User: The target is a DUF1801 domain-containing protein from Serratia: MVQQVRRIAAACGNGVTESVKYGGIMFAHSQFFCGVFAYRHHVTVEFGHGYRLADSHNQLEGSGQYRRHIKLHSPAEVKSKHLADYIQQAYALTTG

The starting antibody Fv, numbered sequentially along each chain, is: VH: EVKLVESGGDLVKPGGSLKLSCAASGFTFSNSIMSWVRQTPDKRLEWVATILPIFGSTYYPDSVKGRFTISRDNAKNTLYLQIDSLKSEDTAIYFCARVGYGVPLDYWGQGTSVTVSS VL: DIVMTQSPATLSVTPGDRVSLSCRASQTVNLNLHWYQQKSHESPRLLIKFASELASGIPSRFSGSGSGSDFTLSINSVEPEDVGVYYCQNTRGGPYTFGGGTKLEIK

Predicted starting complex, target first:
């Protein structure tokens, strides 16, 4: 699952960088746009400005004002939860 | 400066087809989310299509799904809307718009007029 | 679908008046509510994003408030150039529905 998330984030553009921070992998293009965090039974993809993303598939979770996340329990959920669409939107927020 | 110029609007008969174009300049088109929004004669606005830039995912409301196809040519900085099986309710001015910071439409073209009449 | 209801349909005012335009959503849209202005013979332009954030180049007399399902666009001192139609838009999820508009007129 983590490797699938890394591939999606990297495909957004040549300027995408990775860094290991906060116990996970953070993806940036000028600014961080998402992170991926592995846990015992799932992987979480976090969006610091998740409230700005369109949630057409109702996959965004989170009770805070700004942050949203998507939990992945299997590799198949990367596609079934439309993760690539959410990551593209988050990336687009950084390109201005 | 951001510039969006629509073209291809015409008078067509019900059941016909039309392809709209939008020439974009003044921003990095290949990284931008793009939308089509129409304004009907009663001045109501209706979102009709969105295309994401990297993987090409497309979104439509049920009212046009299956009849409208949004596409893009990043090499030509051009957005398209193919509109098939046209109905009288598709009569509108069609605007090309850029999805800005987040999801609001921060730049709009001047629009192109489509009239569906028998 | 989330239905966006704007009121009043038409608002006639005198320059210098403070005005408020209402937008109500049939379901919560959180902060995913935007306001547009359309002047006669022009395309819409973005005024307010995410309920309260002023768009680039928009005069400070415009402001937005609200969250969830009840939103307000305010103009603290109307100017003659503010004549036009004002639309709200939901972008929480598709379809990205617009309100029916409020026409602002000067007496």
């Amino acid at each position: 699952m983590v490797q699938q998330v890394r591939r999606i984030a990297a495909a957004c553009g040549n300027g995408v960088t990775e860094s290991v921070k906060y116990g996970g992998i953070m993806f940036a293009h000028s600014q961080f746009f998402c992170g991926v965090f592995a846990y015992r039974h799932h992987v979480t993809v976090e969006f610091g400005h998740g409230y700005r993303l369109a949630d057409s598939h109702n996959q965004l979770e989170g009770s805070g004002q700004y942050r949203r996340h998507i939990k992945l329990h299997s590799p198949a959920e990367v596609k079934s939860k439309h993760l690539a669409d959410y990551i593209q939107q988050a990336y687009a927020l950084t390109t201005g | 400066e951001v510039k969006l110029v629509e073209s291809g609007g015409d008078l067509v008969k019900p059941g016909g087809s039309l392809k709209l174009s939008c020439a974009a300049s003044g921003f990095t088109f290949s990284n931008s989310i793009m939308s089509w929004v129409r304004q009907t004669p009663d001045k109501r606005l209706e979102w009709v299509a969105t295309i994401l830039p990297i993987f090409g995912s497309t979104y439509y409301p049920d009212s046009v799904k299956g009849r409208f196809t949004i596409s893009r040519d990043n090499a030509k900085n051009t957005l398209y809307l193919q509109i098939d099986s046209l109905k009288s309710e598709d009569t509108a001015i069609y605007f090309c718009a850029r999805v800005g910071y987040g999801v609001p439409l921060d730049y709009w073209g001047q629009g192109t007029s489509v009239t569906v009449s028998s | 679908d989330i239905v966006m209801t704007q009121s009043p349909a038409t608002l006639s005012v005198t320059p210098g008046d403070r005005v408020s335009l209402s937008c109500r959503a049939s379901q919560t849209v959180n902060l995913n509510l935007h306001w547009y202005q359309q002047k006669s013979h022009e395309s819409p332009r973005l005024l307010i994003k995410f309920a309260s954030e002023l768009a680039s180049g928009i005069p400070s007399r415009f402001s937005g408030s609200g969250s969830g399902s009840d939103f307000t666009l305010s103009i603290n001192s109307v100017e003659p150039e503010d004549v036009g139609v004002y639309y709200c838009q939901n972008t929480r999820g598709g379809p990205y529905t617009f309100g029916g508009g409020t026409k602002l007129e000067i007496k």

Reply: All structures and effects described here come from computational prediction, not measurement, and may not reflect real binding.

User: Does VH Ile54Leu/Ser57Gly/Gly102Ala help or hurt?

Reply: It is predicted to hurt badly. In the starting design, VH Ile54 packs against target Cys12 and Gln88, and VH Ser57 hydrogen-bonds to target Asp85. Glycine cannot supply that hydroxyl, but the mutant has no reliable placement, so no single mutation can be blamed. The start remains the baseline.

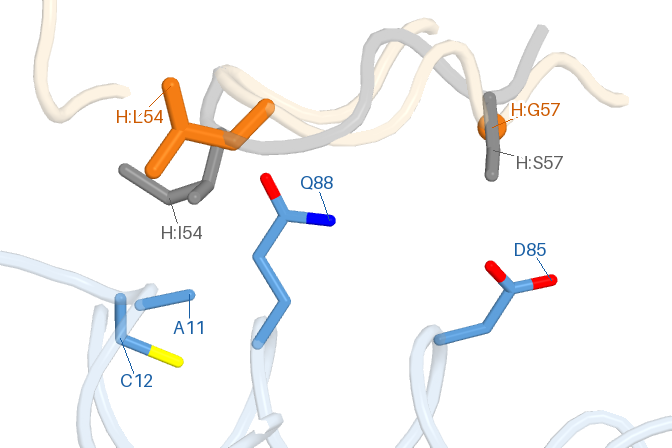
VH Ile54Leu/Ser57Gly near target Cys12, Asp85 and Gln88, with old side chains gray, new ones orange and target residues blue. In every panel, a dashed line is a polar contact in that particular model; the discussion ignores those that don't recur across predictions.

User: Is VH Asn31Ser/Leu52Phe a tighter or looser binder than the baseline?

Reply: Tighter, by prediction, and it becomes the baseline. VH Phe52 keeps leucine's contacts with target Asp85 and Gln88 and adds Gln89, while VH residue 31 stays peripheral. The broader ring may cover this helix better, though neither mutation is tested alone.

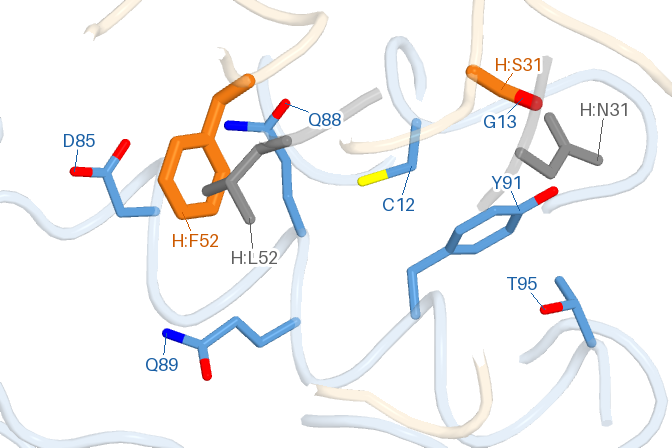
VH Asn31Ser/Leu52Phe with target Cys12, Asp85, Gln88 and Gln89.

User: True or false: VH Gly102Lys with VL Phe50Tyr weakens binding.

Reply: True, predicted binding falls sharply, and no dependable complex emerges. VH Gly102 lies close to target Gln89, Ala92 and Leu93, where lysine may not fit. VL Phe50 rests against target Arg52, so its added hydroxyl could also matter.

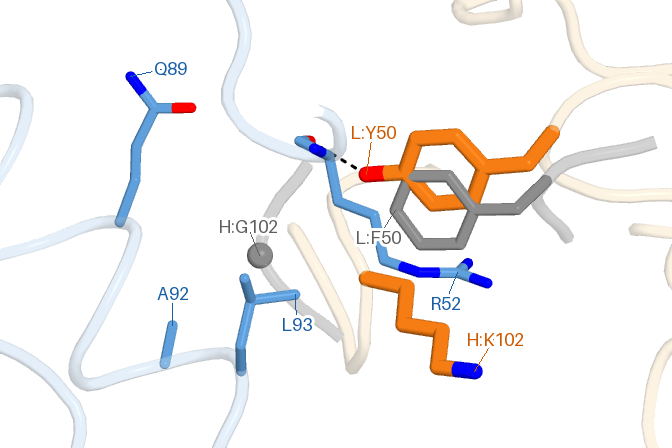
VH Gly102Lys and VL Phe50Tyr with target Arg52, Gln89, Ala92 and Leu93.

User: Does VH Gly102Leu alone make a weaker binder?

Reply: Yes, a much weaker one is expected. Replacing this glycine with leucine is enough to leave the docking uncertain, suggesting that bulk is poorly tolerated beside the target helix even without a charge.

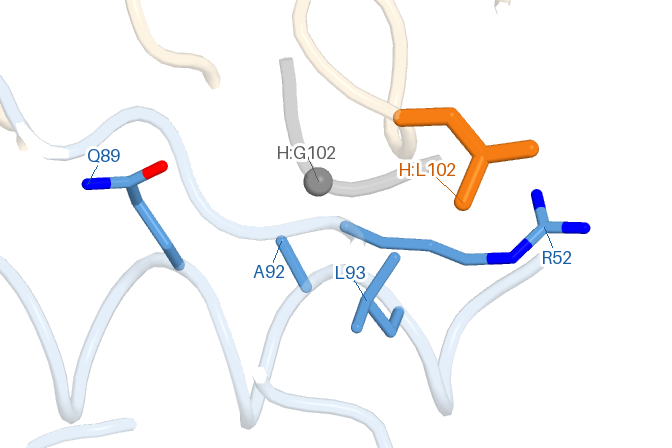
VH Gly102Leu with target Gln89, Ala92 and Leu93.

User: Is VH Pro53Ala/Ser57Lys with VL Tyr96His likely to hurt?

Reply: Yes, it is predicted to hurt. VH Lys57 turns serine's hydrogen bond to target Asp85 into a salt bridge and reaches His82. However, VH Ala53 trades packing on target Gln88 for a backbone hydrogen bond, and VL His96 loses tyrosine's contacts with target Ala54 and Ser56. The losses apparently outweigh the gains.

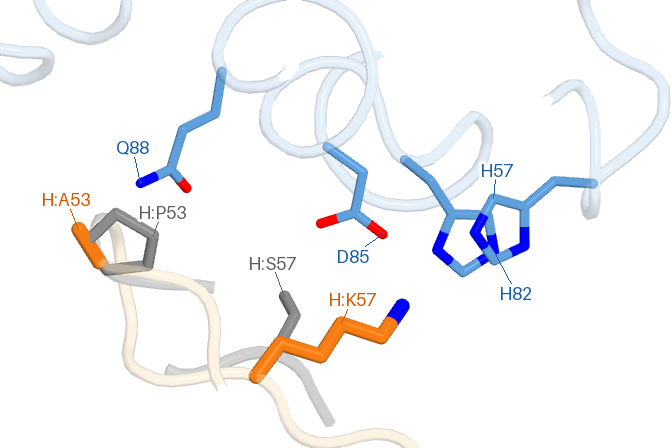
VH Pro53Ala/Ser57Lys with target His82, Asp85 and Gln88.

User: Does VL Arg92Lys help or hurt?

Reply: Neither, in the prediction, so arginine stays. This position bonds to target Asp55 backbone to backbone, which lysine does equally well while keeping the positive charge.

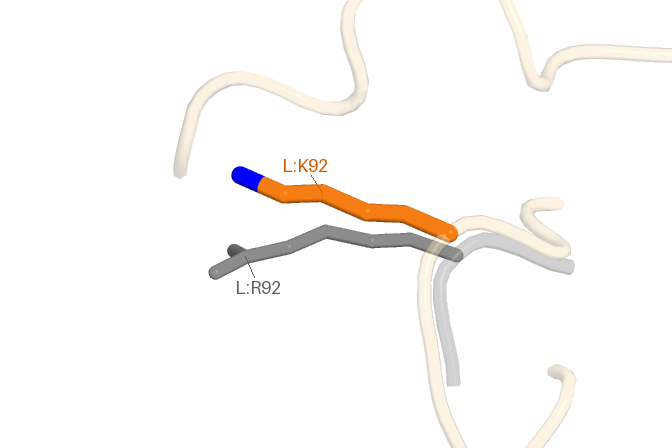
VL Arg92Lys, with no target residue near enough to draw.

User: Is VL Thr91Asp/Gly94Asp tighter or looser than the baseline?

Reply: Far looser, as modelled, with no trustworthy binding geometry. In the baseline, VL Thr91 grazes target Ala54, and the VL Gly94 backbone bonds to target Ser56. Two new carboxylates may be unwelcome beside a target loop that carries Asp55.

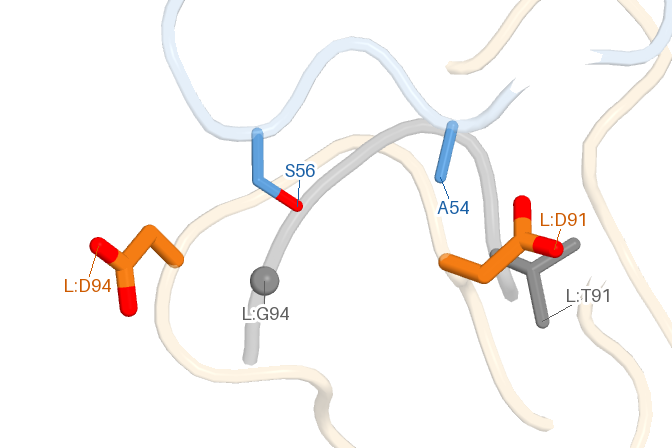
VL Thr91Asp/Gly94Asp with target Ala54 and Ser56.

User: True or false: VH Ser57Lys with VL Thr91Trp weakens binding.

Reply: True, the computed loss is large, and the mutant cannot be placed reliably. VH Lys57 could pair with target Asp85 in an earlier mutant, so suspicion leans toward tryptophan crowding target Ala54, though its effect is not isolated.

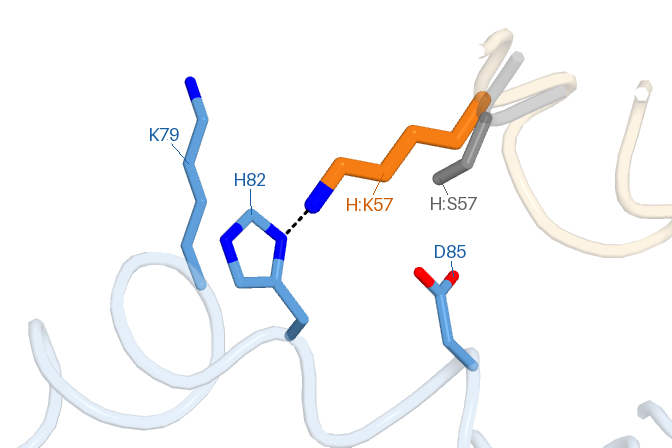
VH Ser57Lys with target Lys79, His82 and Asp85.

User: Does VH Pro53Tyr make a weaker binder?

Reply: No, a much stronger one is predicted, and it becomes the baseline. Proline packed only against target Gln88. Tyrosine keeps that contact, packs against target Cys12 and hydrogen-bonds to its backbone. The new residue's own backbone also bonds to target Gln88, plausibly through the amide hydrogen that proline lacks.

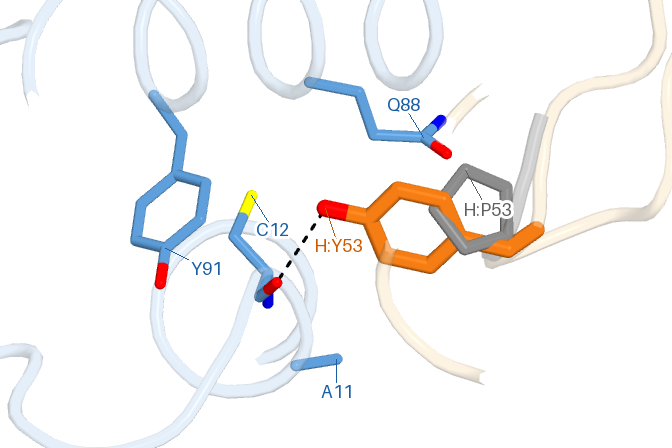
VH Pro53Tyr with target Ala11, Cys12, Gln88 and Tyr91.

User: Is VL Leu31Glu likely to hurt?

Reply: No, predicted binding stays about the same, and leucine is retained. Glutamate gives up most of the packing against target Tyr51, suggesting that this contact contributes little.

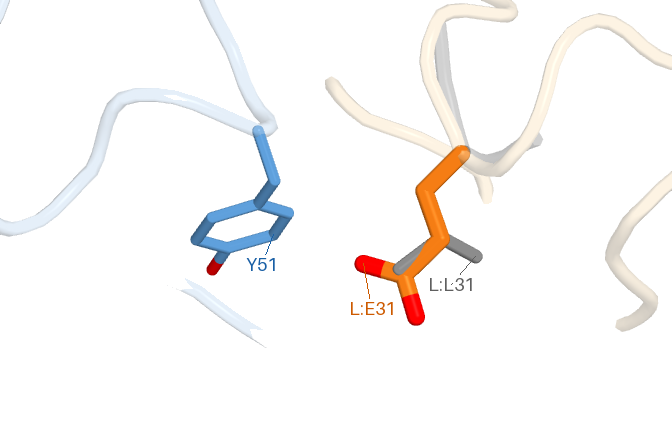
VL Leu31Glu with target Tyr51.

User: Does VH Ser57Gly with VL Phe50Val/Thr91Ile help or hurt?

Reply: It is expected to hurt greatly. VH Gly57 loses the hydrogen bond to target Asp85, and VL Val50 cannot reproduce the ring's packing against target Arg52 and Leu93. VL Ile91 only brushes the target loop, apparently offering little in return.

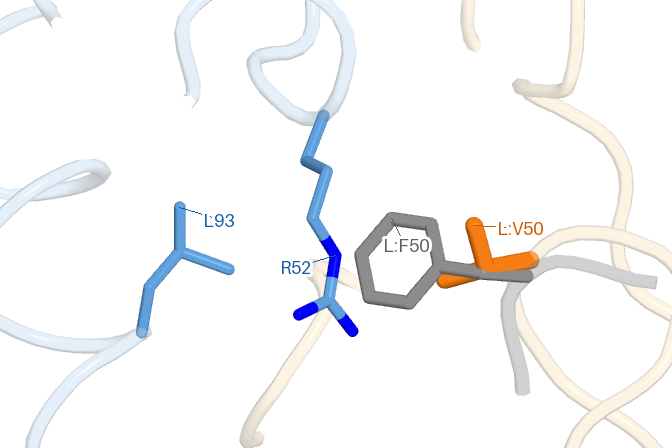
VL Phe50Val with target Arg52 and Leu93.

User: Is VH Asp106Ser with VL Gly93Thr/Gly94Ile tighter or looser?

Reply: Tighter, by prediction, and all three mutations join the baseline. VL Thr93 gains a hydrogen bond to target Ser56, and VL Ile94 packs against that serine while keeping glycine's backbone bond, although VL Tyr96 loses its own bond there. VH Ser106 only skims target Gly96. A closer fit around target Ser56 may explain the gain, but credit cannot be divided.

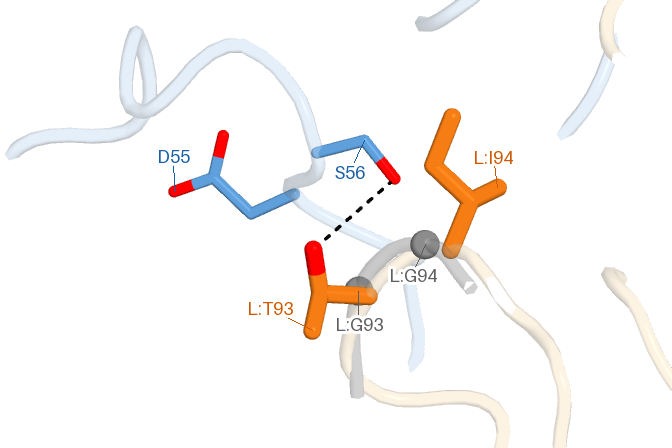
VL Gly93Thr/Gly94Ile with target Asp55 and Ser56.

User: True or false: VH Ile33Ser/Tyr53Ile with VL Tyr96Phe weakens binding.

Reply: True, predicted binding drops steeply, leaving no credible docking. Serine probably forfeits VH Ile33's packing on target Gln88 and Gln89, and isoleucine cannot make VH Tyr53's side-chain bond to target Cys12. VL Phe96 retains the ring that met target Ala54, but its share is unknown.

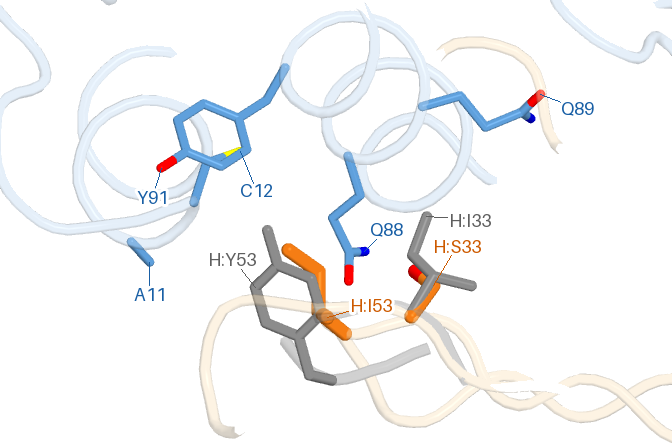
VH Ile33Ser/Tyr53Ile, laid onto the baseline's pose, with target Cys12, Gln88 and Gln89.

User: Does VL Asn32Asp/Glu53Arg/Arg92Ser make a weaker binder?

Reply: Yes, weaker as modelled. VL Glu53's salt bridge with target Arg52 gives way to two neighbouring positive charges. VL Asp32 loses asparagine's bond to the target Tyr51 backbone, and VL Ser92 loses the backbone bond to target Asp55. Any of these could contribute.

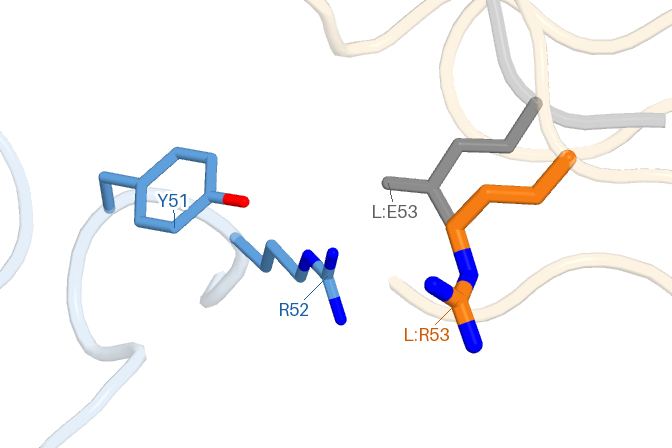
VL Glu53Arg with target Tyr51 and Arg52.

User: Is VH Ser31Glu/Gly100Arg/Gly102Leu likely to hurt?

Reply: Yes, the predicted damage is large. All three positions go from glancing to closer contact: VH Glu31 with target Gly13 and Asn14, VH Arg100 with target Gly96, and VH Leu102 with target Leu53, Gln89 and Leu93. These gains do not explain the outcome, though it matches that of VH Gly102Leu alone.

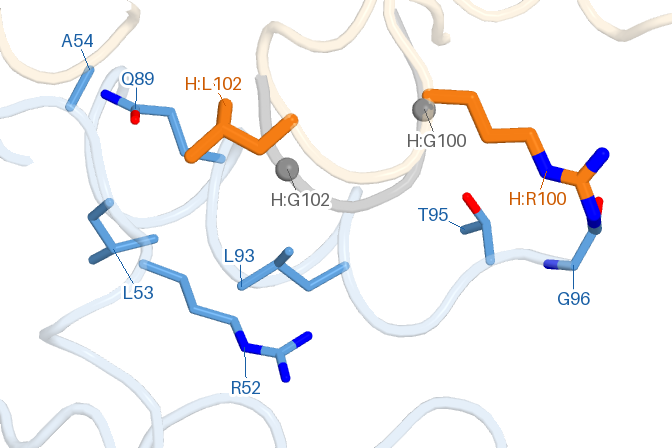
VH Gly100Arg/Gly102Leu with target Leu53, Gln89, Leu93 and Gly96.

User: Does VH Tyr53His/Pro104Val help or hurt?

Reply: It hurts severely in the prediction. VH His53 keeps the packing but loses the bond to the target Cys12 backbone. Neither residue at VH 104 makes steady target contact, yet VH Tyr101 lets go of target Ala92 and Gly96 and meets His49, so removing proline may reshape the loop.

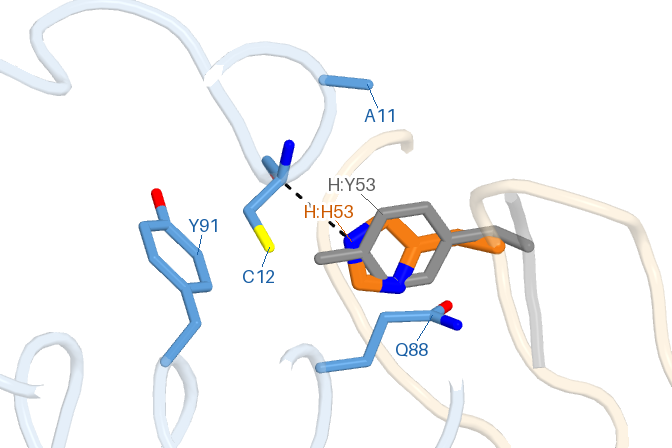
VH Tyr53His with target Cys12 and Gln88.

User: Is VH Gly102Ser tighter or looser than the baseline?

Reply: Neither; predicted affinity is about equal, so glycine stays. Serine adds hydrogen bonds to target Gln89 and the Arg52 backbone, and packs against Gln89 and Leu93. A small side chain seems to fit, though the cost of burying a hydroxyl may offset the new contacts.

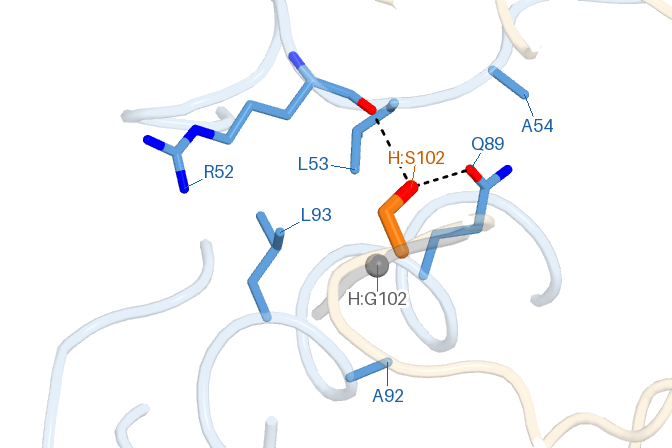
VH Gly102Ser with target Arg52, Gln89 and Leu93.

User: True or false: VH Tyr53His alone weakens binding.

Reply: True, it is predicted to bind more weakly. Histidine still packs against target Cys12 and Gln88 and adds a bond to Gln88, but loses the one to the Cys12 backbone. Tyrosine's longer reach probably matters.

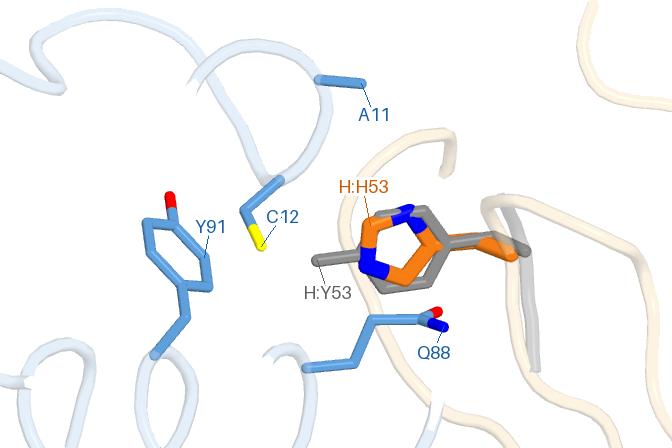
VH Tyr53His with target Ala11, Cys12, Gln88 and Tyr91.

User: Which design comes out best?

Reply: The last baseline, predicted to bind far better than the start, carries VH Asn31Ser/Leu52Phe/Pro53Tyr/Asp106Ser and VL Gly93Thr/Gly94Ile: VH: EVKLVESGGDLVKPGGSLKLSCAASGFTFSSSIMSWVRQTPDKRLEWVATIFYIFGSTYYPDSVKGRFTISRDNAKNTLYLQIDSLKSEDTAIYFCARVGYGVPLSYWGQGTSVTVSS VL: DIVMTQSPATLSVTPGDRVSLSCRASQTVNLNLHWYQQKSHESPRLLIKFASELASGIPSRFSGSGSGSDFTLSINSVEPEDVGVYYCQNTRTIPYTFGGGTKLEIK

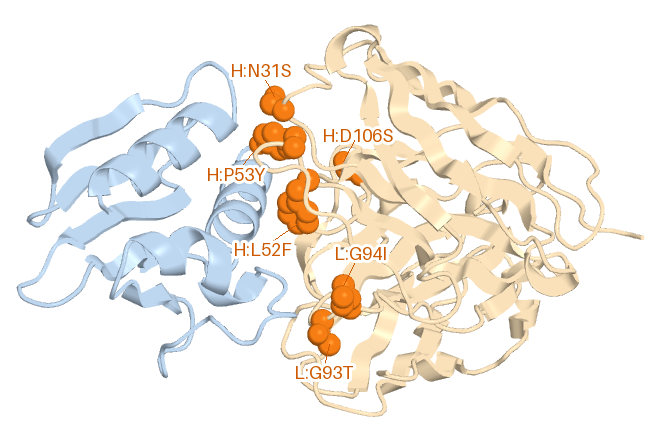
The final complex, with the target pale blue, the binder pale orange and side chains that differ from the start as orange spheres.

User: What does this target want from a binder?

Reply: The predictions favor aromatic and aliphatic packing around target Gln88 and Gln89, supplied by VH Ile33, Phe52, Tyr53 and Ile54. VH Tyr53, which also bonds to the target Cys12 backbone, has the clearest individual support. Nearby, hydroxyls on VH Ser57 and Tyr59 engage target Asp85.

On evidence from combined mutations, they also favor an aromatic ring at VL 50 and an acid at VL 53 beside target Arg52, with VL Thr93 and Ile94 bonding and packing around target Ser56.

They disfavor bulk at VH 102, where glycine or serine suffices, and histidine at VH 53. Less certainly, they argue against replacing VH Pro104 or VL Thr91, placing acids near target Asp55, or adding positive charge beside target Arg52.